# Building a nanobody loop surface for a mixed greasy and polar patch on a YdhG-like protein

The target here is a YdhG-like domain-containing protein from the FCB group of bacteria, and the binder is a nanobody. The site poses a mixed chemical problem. Strand residues Met56, Tyr67 and Phe78 offer a greasy, partly aromatic surface, and Phe71 sits on a nearby loop beside the small Ala69 and Ala70. Around them lie polar groups, such as Thr101, Gln55 and Ser25, and exposed backbone that can hydrogen bond. A binder has to cover the first kind of surface without leaving the second unsatisfied.

Every structure and every binding outcome below was computed, and none was measured.

Residues are numbered sequentially along each chain, not by an antibody scheme.

Target sequence: MKKTNSKPGLKKGAPPKDVDAYLASVPPDMRAVLQKLRNTIKSAAPQAEEVISYQMPAYKYKGVLVYFAAFKNHCSLFPASKSILKIFENELKRFEASGATIHFTVEQPLPATLVRKIVKARIKQNEERHKK

Starting nanobody, the first parent sequence: QVQLAESGGGLVQPGGSLRLSCSASGGISSILTVGWYRQAPGKQRELVASIYLGLYGTTNYADSVKGRFTISRDNVEKRVYLEMNNLKPEDTAVYYCNARLLFSEYWGQGTQVTVSS

In silico complex, binder last:
């Protein structure tokens, strides 16, 4: 009998314990795109703590910097600031972006340079909030 | 920014069934979790069931409704349903749809469910 290993990672129960487990359970093409996104975030924010929060990867440095998540037909980057969408409005025109959410796909991933700029802007915003 | 509308409430006899529907408009692509809450007269609002809209579709249920209620989503019509079976008088309450985004939370106006003989 044929073994079916290609089913989506639809599991009921406990959320992933860490980002490695999160990425292991997404489809391979999404995994590759999200692994690159993860690496870009970590490079831009080497002091950030990587955790699972709200059932998705999160990066914290003096507060939350960004989250990302996989959905059935898209991925999202959540900059933890509504002003980020305004600051990068022109660079985000190719992407569906509203509130504090930026949508992207395997076919149209977020450019690493844009992700790096967003993360660095978030670092600056968090540092400004902690000035005293 | 997100607006929620519930439907499907009503009067039903013990042992009966109802299906509640929650639809959303506005920034619906940003919703992370949808939940059904209920509040009976003189009681605090309590979670009945919730569903995470990300890839894994994790569901959670209050112990008092496990095995009788099922939360589900329809991605095509952007709706979340609560199927309520084997209803009991204790299930009588106003049922509220709740949408949780990363930094905000929205509530519907509620729909009355009454289980009475």
């Amino acid at each position: 009998m044929k073994k079916t290993n290609s089913k989506p990672g639809l599991k009921k129960g406990a959320p992933p314990k860490d980002v490695d487990a999160y990425l292991a359970s997404v489809p391979p093409d999404m995994r590759a795109v999200l692994q690159k996104l993860r690496n870009t975030i970590k490079s831009a924010a080497p002091q950030a703590e990587e955790v699972i929060s709200y059932q998705m990867p999160a990066y914290k440095y003096k507060g939350v910097l960004v989250y990302f998540a996989a959905f059935k037909n898209h991925c999202s980057l959540f900059p933890a600031s509504k002003s980020i969408l305004k600051i990068f409005e022109n660079e985000l025109k190719r992407f569906e972006a509203s509130g504090a959410t930026i949508h992207f796909t395997v076919e149209q991933p977020l450019p690493a340079t844009l992700v790096r700029k967003i993360v660095k802007a978030r670092i600056k915003q968090n540092e400004e909030r902690h000035k005293k | 920014q997100v607006q929620l509308a519930e439907s499907g409430g009503g009067l039903v006899q013990p042992g009966g069934s109802l299906r509640l529907s929650c639809s959303a408009s506005g920034g619906i692509s940003s919703i992370l979790t949808v939940g059904w809450y209920r509040q009976a007269p003189g009681k605090q609002r309590e979670l009945v069931a919730s569903i995470y809209l990300g890839l894994y579709g994790t569901t959670n249920y209050a112990d008092s409704v496990k095995g009788r209620f099922t939360i589900s989503r329809d991605n095509v019509e952007k709706r979340v349903y609560l199927e309520m079976n084997n209803l009991k008088p204790e299930d009588t309450a106003v049922y509220y749809c709740n949408a949780r985004l990363l930094f905000s939370e929205y509530w519907g106006q509620g729909t009355q469910v009454t289980v009475s003989s």

In the starting model, the nanobody's CDR1 placed Ser30 by Thr101 and Leu32 against Met56 and Phe78. CDR2 ran along Gln55, Ala70, Phe71 and the Tyr22 region, while CDR3 set Leu102 among Tyr54, Tyr67 and Phe78. Each candidate was compared with the parent sequence of its moment.

## Y52W

This candidate changed Tyr52, in CDR2, to tryptophan, and it matched the parent sequence by the score. Tyr52 had rested on the target's Gln55; Trp52 kept that contact and reached Met56 as well. The binder also shifted in the model, and its Tyr56 lost touch with the target's Tyr22. The gain and the loss may have offset each other. The parent sequence was kept.

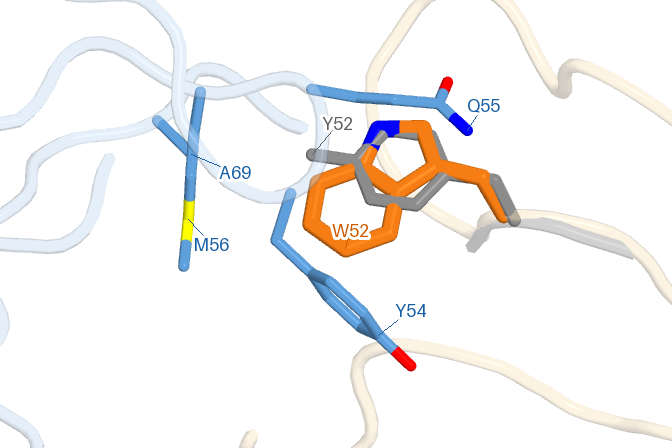
Close-up of Y52W, with the old side chain in gray, the new one in orange and target residues including Tyr54, Gln55 and Met56 in blue. In every panel, a dashed line is a polar contact in that particular model; the text goes by what most predictions agree on, which may be fewer bonds.

## L53F

Changing Leu53 of CDR2 to phenylalanine made no real difference in silico, so the parent sequence stood. Leu53 had only grazed the target's Phe71, and Phe53 did no more than that. Neighboring Leu55 picked up a contact with Pro27. A larger ring probably adds little where the side chain sits at the margin of the interface.

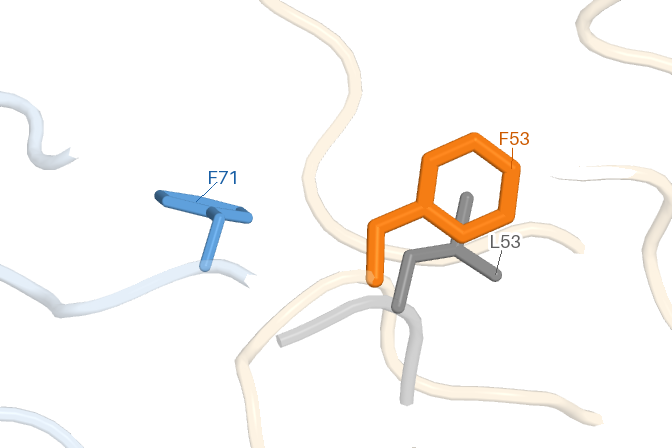
Close-up of L53F near the target's Phe71.

## S30L

Here Ser30 of CDR1 became leucine, and the candidate was inferior by the score. Ser30 had packed against the target's Thr101 and shared a hydrogen bond with it. The model could not settle on a position for Leu30, and neither contact survived. Leucine cannot hydrogen bond through its side chain, which likely makes it a poor partner for a threonine. The change was dropped.

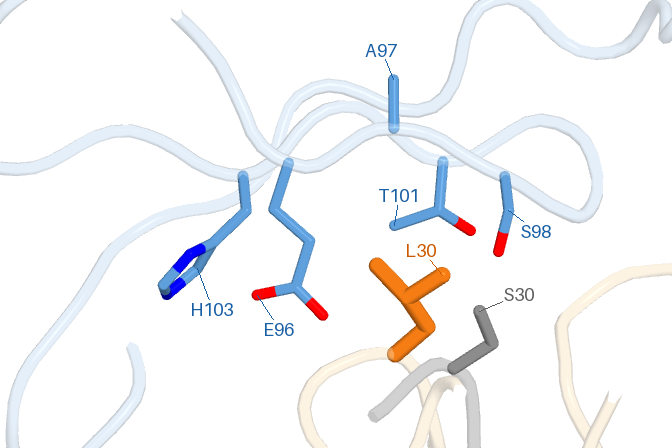
Close-up of S30L, with target residues including Ser98, Thr101 and His103.

## Y56F

This change removed only the hydroxyl of Tyr56, in CDR2, and the candidate scored level with the parent sequence. Tyr56 had packed on the target's Pro16, Tyr22 and Ser25, with hydrogen bonds to Ser25 and to the backbone of Tyr22. Phe56 kept all the packing and lost both hydrogen bonds, while the binder's Thr58 gained a contact with Gln55. The ring seems to matter more here than the hydroxyl. The parent sequence kept its tyrosine.

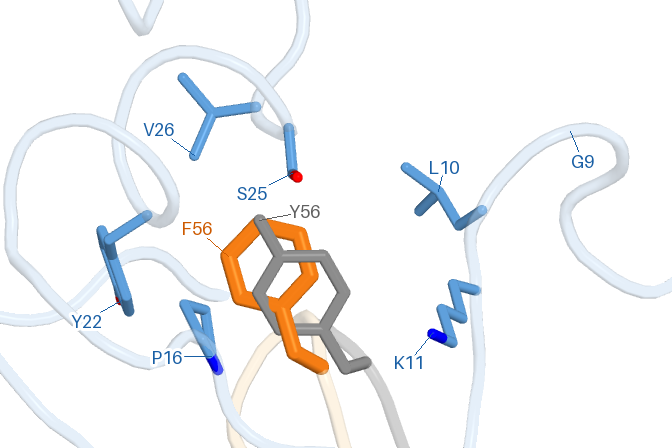
Close-up of Y56F, with target residues including Pro16, Tyr22 and Ser25.

## L102M

Leu102, in CDR3, was changed to methionine, and the candidate performed on a par with the parent sequence in silico. Leu102 had nestled against the target's Tyr54, Tyr67 and Phe78. Met102 had no reliably modelled position, so the contacts do not explain why the score held steady. The change was not carried forward.

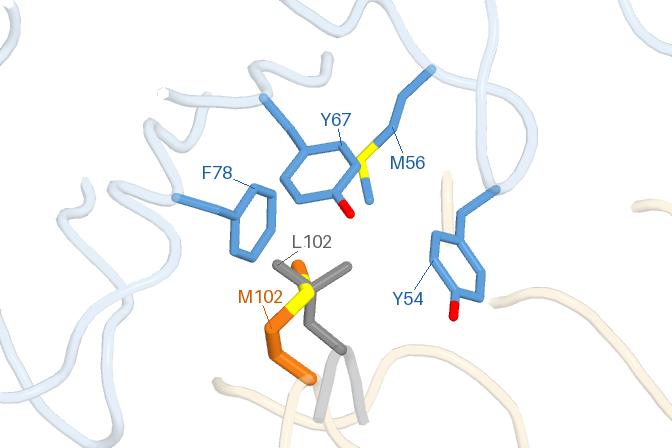
Close-up of L102M, with the target's Tyr54, Met56, Tyr67 and Phe78.

## L102I

The same CDR3 residue was next changed to isoleucine, again with no meaningful difference by the score. Ile102 stayed on Tyr67 and touched Met56, but gave up Leu102's contacts with Tyr54 and Phe78. Isoleucine is as greasy as leucine and similar in size, which may be why one set of nonpolar contacts could stand in for another. Leu102 remained in the parent sequence.

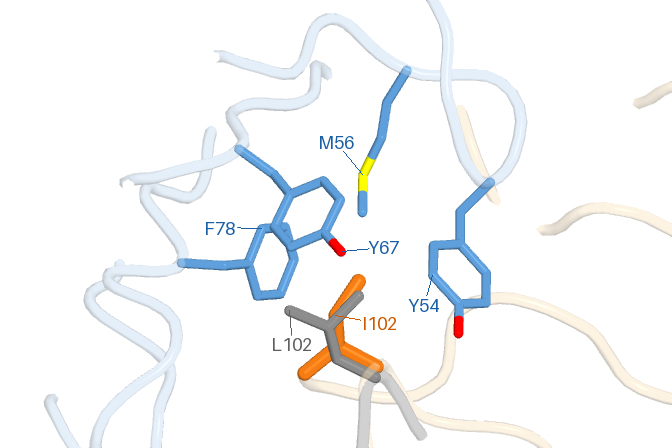
Close-up of L102I, with the target's Tyr54, Met56, Tyr67 and Phe78.

## S30T

Back in CDR1, Ser30 was changed to threonine, and the candidate was neither superior nor inferior by the score. Thr30 still packed against the target's Thr101, though the hydrogen bond seen with Ser30 was absent. Threonine is small and polar like serine, unlike the leucine tried earlier, and that resemblance probably helped it fit. The parent sequence was unchanged.

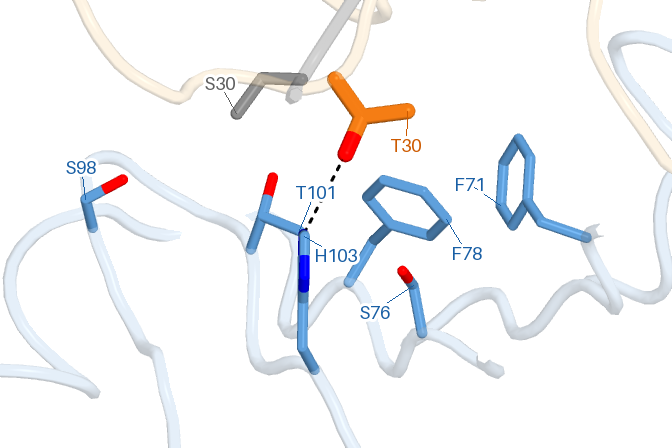
Close-up of S30T, with target residues including Ser98, Thr101 and His103.

## L32F

Changing Leu32 of CDR1 to phenylalanine gave a candidate that underperformed the parent sequence in silico. Leu32 had packed on the target's Met56 and Phe78, in the greasy center of the site. Phe32 found no dependable position, and those contacts disappeared from the model. The bulkier ring may simply not fit the space that leucine filled. Leu32 was retained.

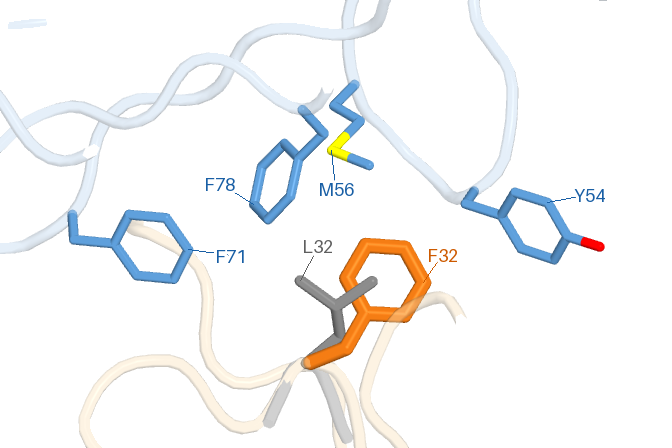
Close-up of L32F, with the target's Tyr54, Met56, Phe71 and Phe78.

## L55F

Leu55, in CDR2, was changed to phenylalanine, and the score came out about even. Leu55 had packed on the target's Val26, Ala70 and Phe71, with a backbone-to-backbone hydrogen bond to Ala70. Phe55 preserved all of this and added Pro27. The extra contact brought no predicted advantage, so the parent sequence kept leucine.

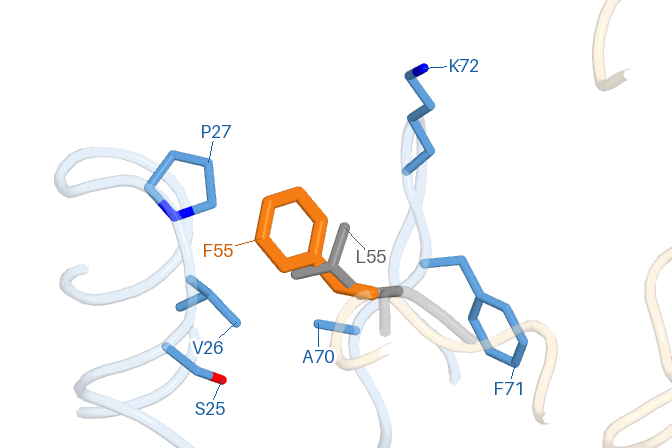
Close-up of L55F, with target residues including Val26, Pro27, Ala70 and Phe71.

## G54P

In this candidate Gly54, also in CDR2, became proline, and it outperformed the parent sequence in silico by a wide margin. Gly54 had made only marginal contact with the target's Ala70 and Phe71. Pro54 packed on Ala69 and Phe71, and the side chain of the binder's Tyr52 gained a hydrogen bond to the backbone of Tyr54. Tyr56 lost its contact with Tyr22. Proline brings nonpolar surface that glycine lacks, and it is also more rigid; either could have contributed. G54P was carried into the new parent sequence.

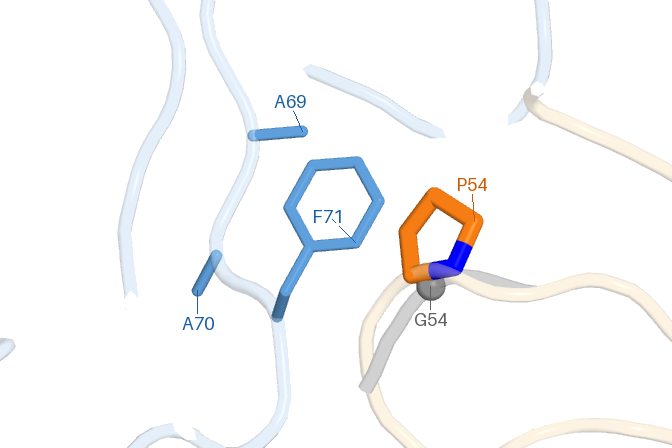
Close-up of G54P, with the target's Ala69, Ala70 and Phe71.

## P54Q

The new Pro54 was then changed to glutamine, and this candidate was inferior by the score. On paper it had more contacts. Gln54 still packed on the target's Ala69 and Phe71, and it added hydrogen bonds to Tyr22 and to the backbone of Tyr54 and Gln55. Ser30 also bonded to Thr101, and Tyr56 touched Pro16, but Tyr52 lost its hydrogen bond to the Tyr54 backbone. A flexible, polar side chain probably pays more than proline does to be held against a nonpolar surface. Pro54 stayed.

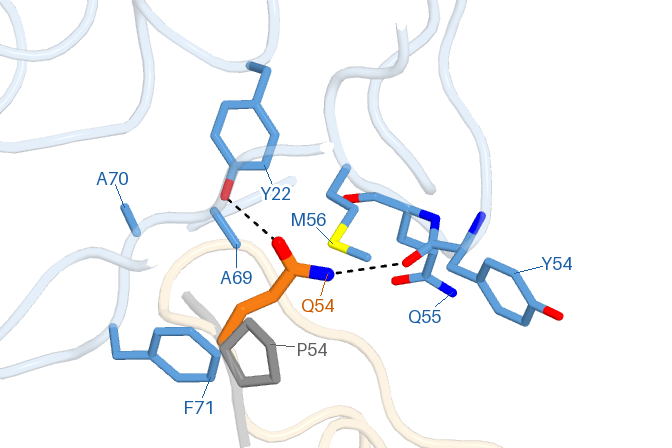
Close-up of P54Q, with target residues including Tyr22, Tyr54, Gln55, Ala69 and Phe71.

## F103W

Phe103, in CDR3, was changed to tryptophan, which left the score essentially where it was. Phe103 had packed on the target's Ala80; Trp103 held that contact and extended to Lys82 and Ala100. As with L55F, a larger aromatic gathered more contacts without a predicted benefit. The parent sequence did not change.

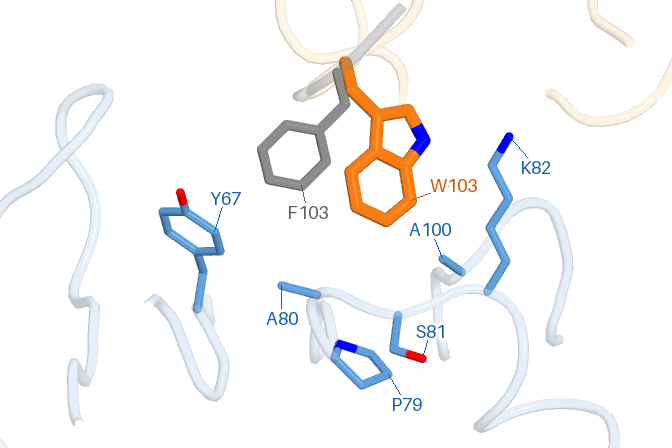
Close-up of F103W, with target residues including Ala80, Lys82 and Ala100.

## Y52H

Tyr52 was changed to histidine, and the candidate equaled the parent sequence in silico. His52 reproduced both of Tyr52's interactions, the hydrogen bond to the backbone of the target's Tyr54 and the packing on Gln55. Thr58 gained packing on Gln55 and a hydrogen bond to it from its own backbone, while Leu102 lost Phe78. Histidine is also a ring that can hydrogen bond, which plausibly explains the close match. Tyr52 was kept.

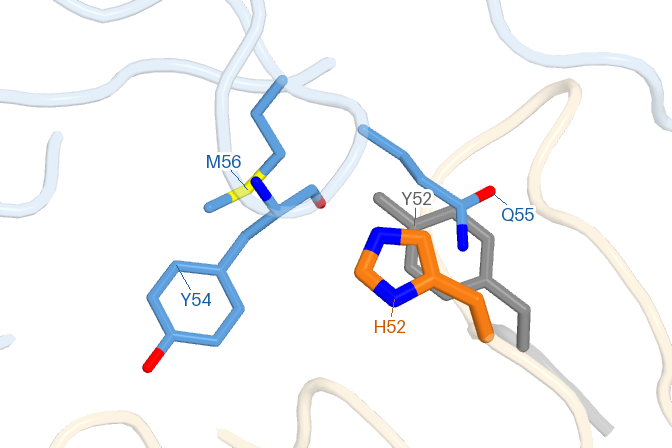
Close-up of Y52H, with the target's Tyr54, Gln55 and Met56.

## L55F, now beside Pro54

The earlier L55F change was repeated in the parent sequence carrying Pro54, and this time it was inferior by the score. Leu55's backbone hydrogen bond to the target's Ala70 was lost. Phe55 packed on Tyr22 instead, and Tyr56 let go of Ser25. Since the same change had been neutral beside Gly54, its cost appears to depend on the neighbor; perhaps the stiffer proline leaves less freedom to accommodate a bulky ring. Leucine remained.

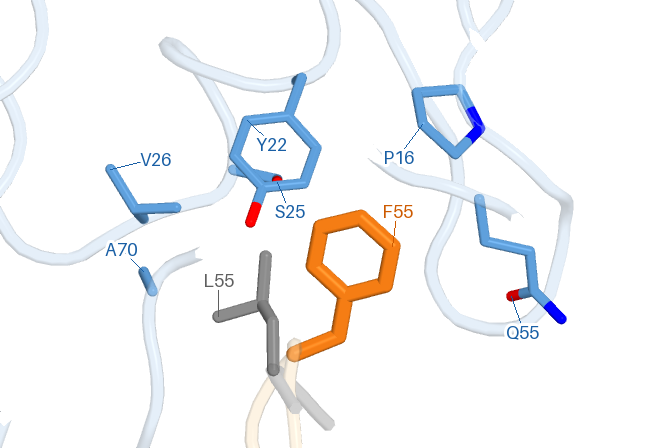
Close-up of L55F in the Pro54 background, with target residues including Tyr22, Ser25 and Ala70.

## I31F

Changing Ile31 of CDR1 to phenylalanine produced a candidate superior to the parent sequence by the score. Neither side chain did more than skim the target's Phe71, so direct contact does not account for the result. The binder did shift in the model. Ser30 gained a hydrogen bond to His103, and the framework residue Glu77 packed on Lys72 and bonded to the backbone of Asn73. Opposite charges on Glu77 and Lys72 may have helped. I31F joined G54P in the parent sequence.

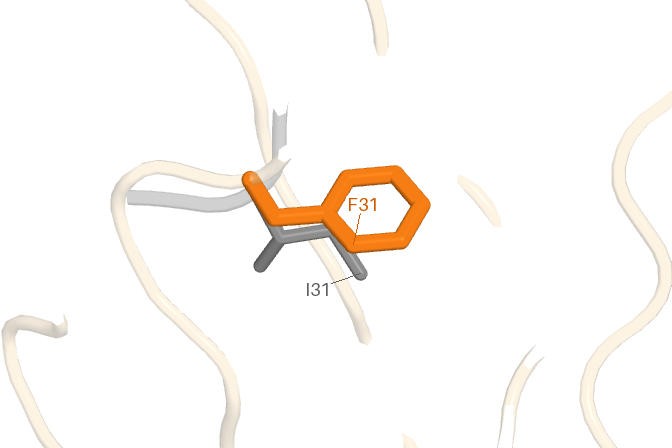
Close-up of I31F, where no target residue is close enough to be drawn.

## F103G

Finally for CDR3, Phe103 was cut back to glycine, and the candidate outperformed the parent sequence in silico. By this stage Phe103 no longer had a steady contact with the target, and Gly103 only brushed Tyr54. The hydrogen bond from Ser30 to His103 and the packing of Glu77 on Lys72 both vanished, so the contacts do not explain the gain. One possibility is that removing an idle, greasy ring spared the cost of leaving it exposed. F103G was adopted.

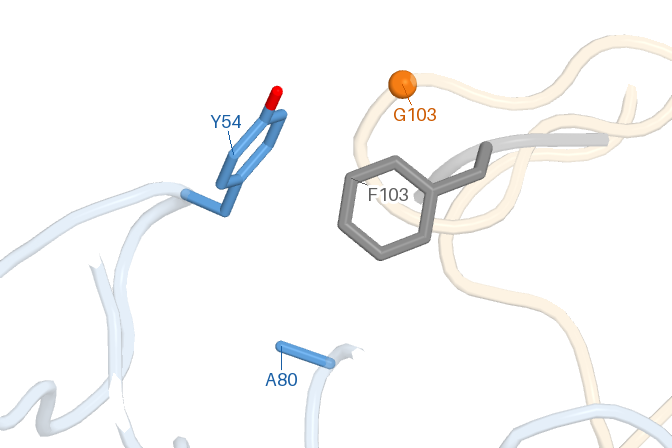
Close-up of F103G, with the target's Tyr54 and Ala80.

## The resulting design

The best-scoring sequence combined G54P, I31F and F103G, and was far superior to the starting nanobody by the score. Its predicted interface carried only moderate confidence.

Final nanobody: QVQLAESGGGLVQPGGSLRLSCSASGGISSFLTVGWYRQAPGKQRELVASIYLPLYGTTNYADSVKGRFTISRDNVEKRVYLEMNNLKPEDTAVYYCNARLLGSEYWGQGTQVTVSS

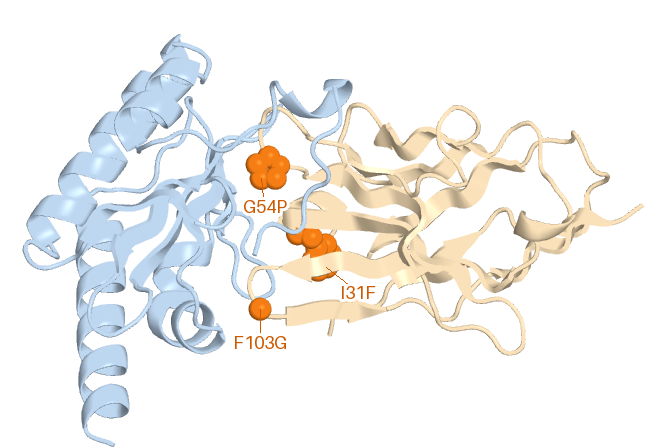
The whole final complex, with the target in pale blue, the binder in pale orange and the side chains that differ from the start as orange spheres.

## What this target wants from a binder

The predictions favor a CDR2 that lies snugly along the target's Ala69, Ala70 and Phe71. Position 54 mattered most: proline was preferred to both glycine and glutamine, so compact, nonpolar and rigid is the safest description. Leucine suits position 55, where phenylalanine was tolerated beside Gly54 but not beside Pro54. At position 52, a ring that can reach Gln55 was enough, whether tyrosine, tryptophan or histidine. Position 56 wants an aromatic ring, with its hydroxyl apparently optional.

In CDR1, position 30 calls for a small hydroxyl residue near Thr101, and leucine should be avoided. Position 32 favors leucine against Met56 and Phe78 over the bulkier phenylalanine. Phenylalanine at position 31 was favored for reasons the contacts leave unclear.

In CDR3, position 102 accepted leucine, methionine or isoleucine, so a medium-sized nonpolar side chain is sensible by Tyr67. At position 103 a large aromatic earned nothing, and glycine was preferred once I31F was in place; whether it would help without that change was not tested.

More broadly, added contacts were a poor guide to the score here. The predictions reward a side chain that matches its surroundings over one that is merely larger or makes more hydrogen bonds.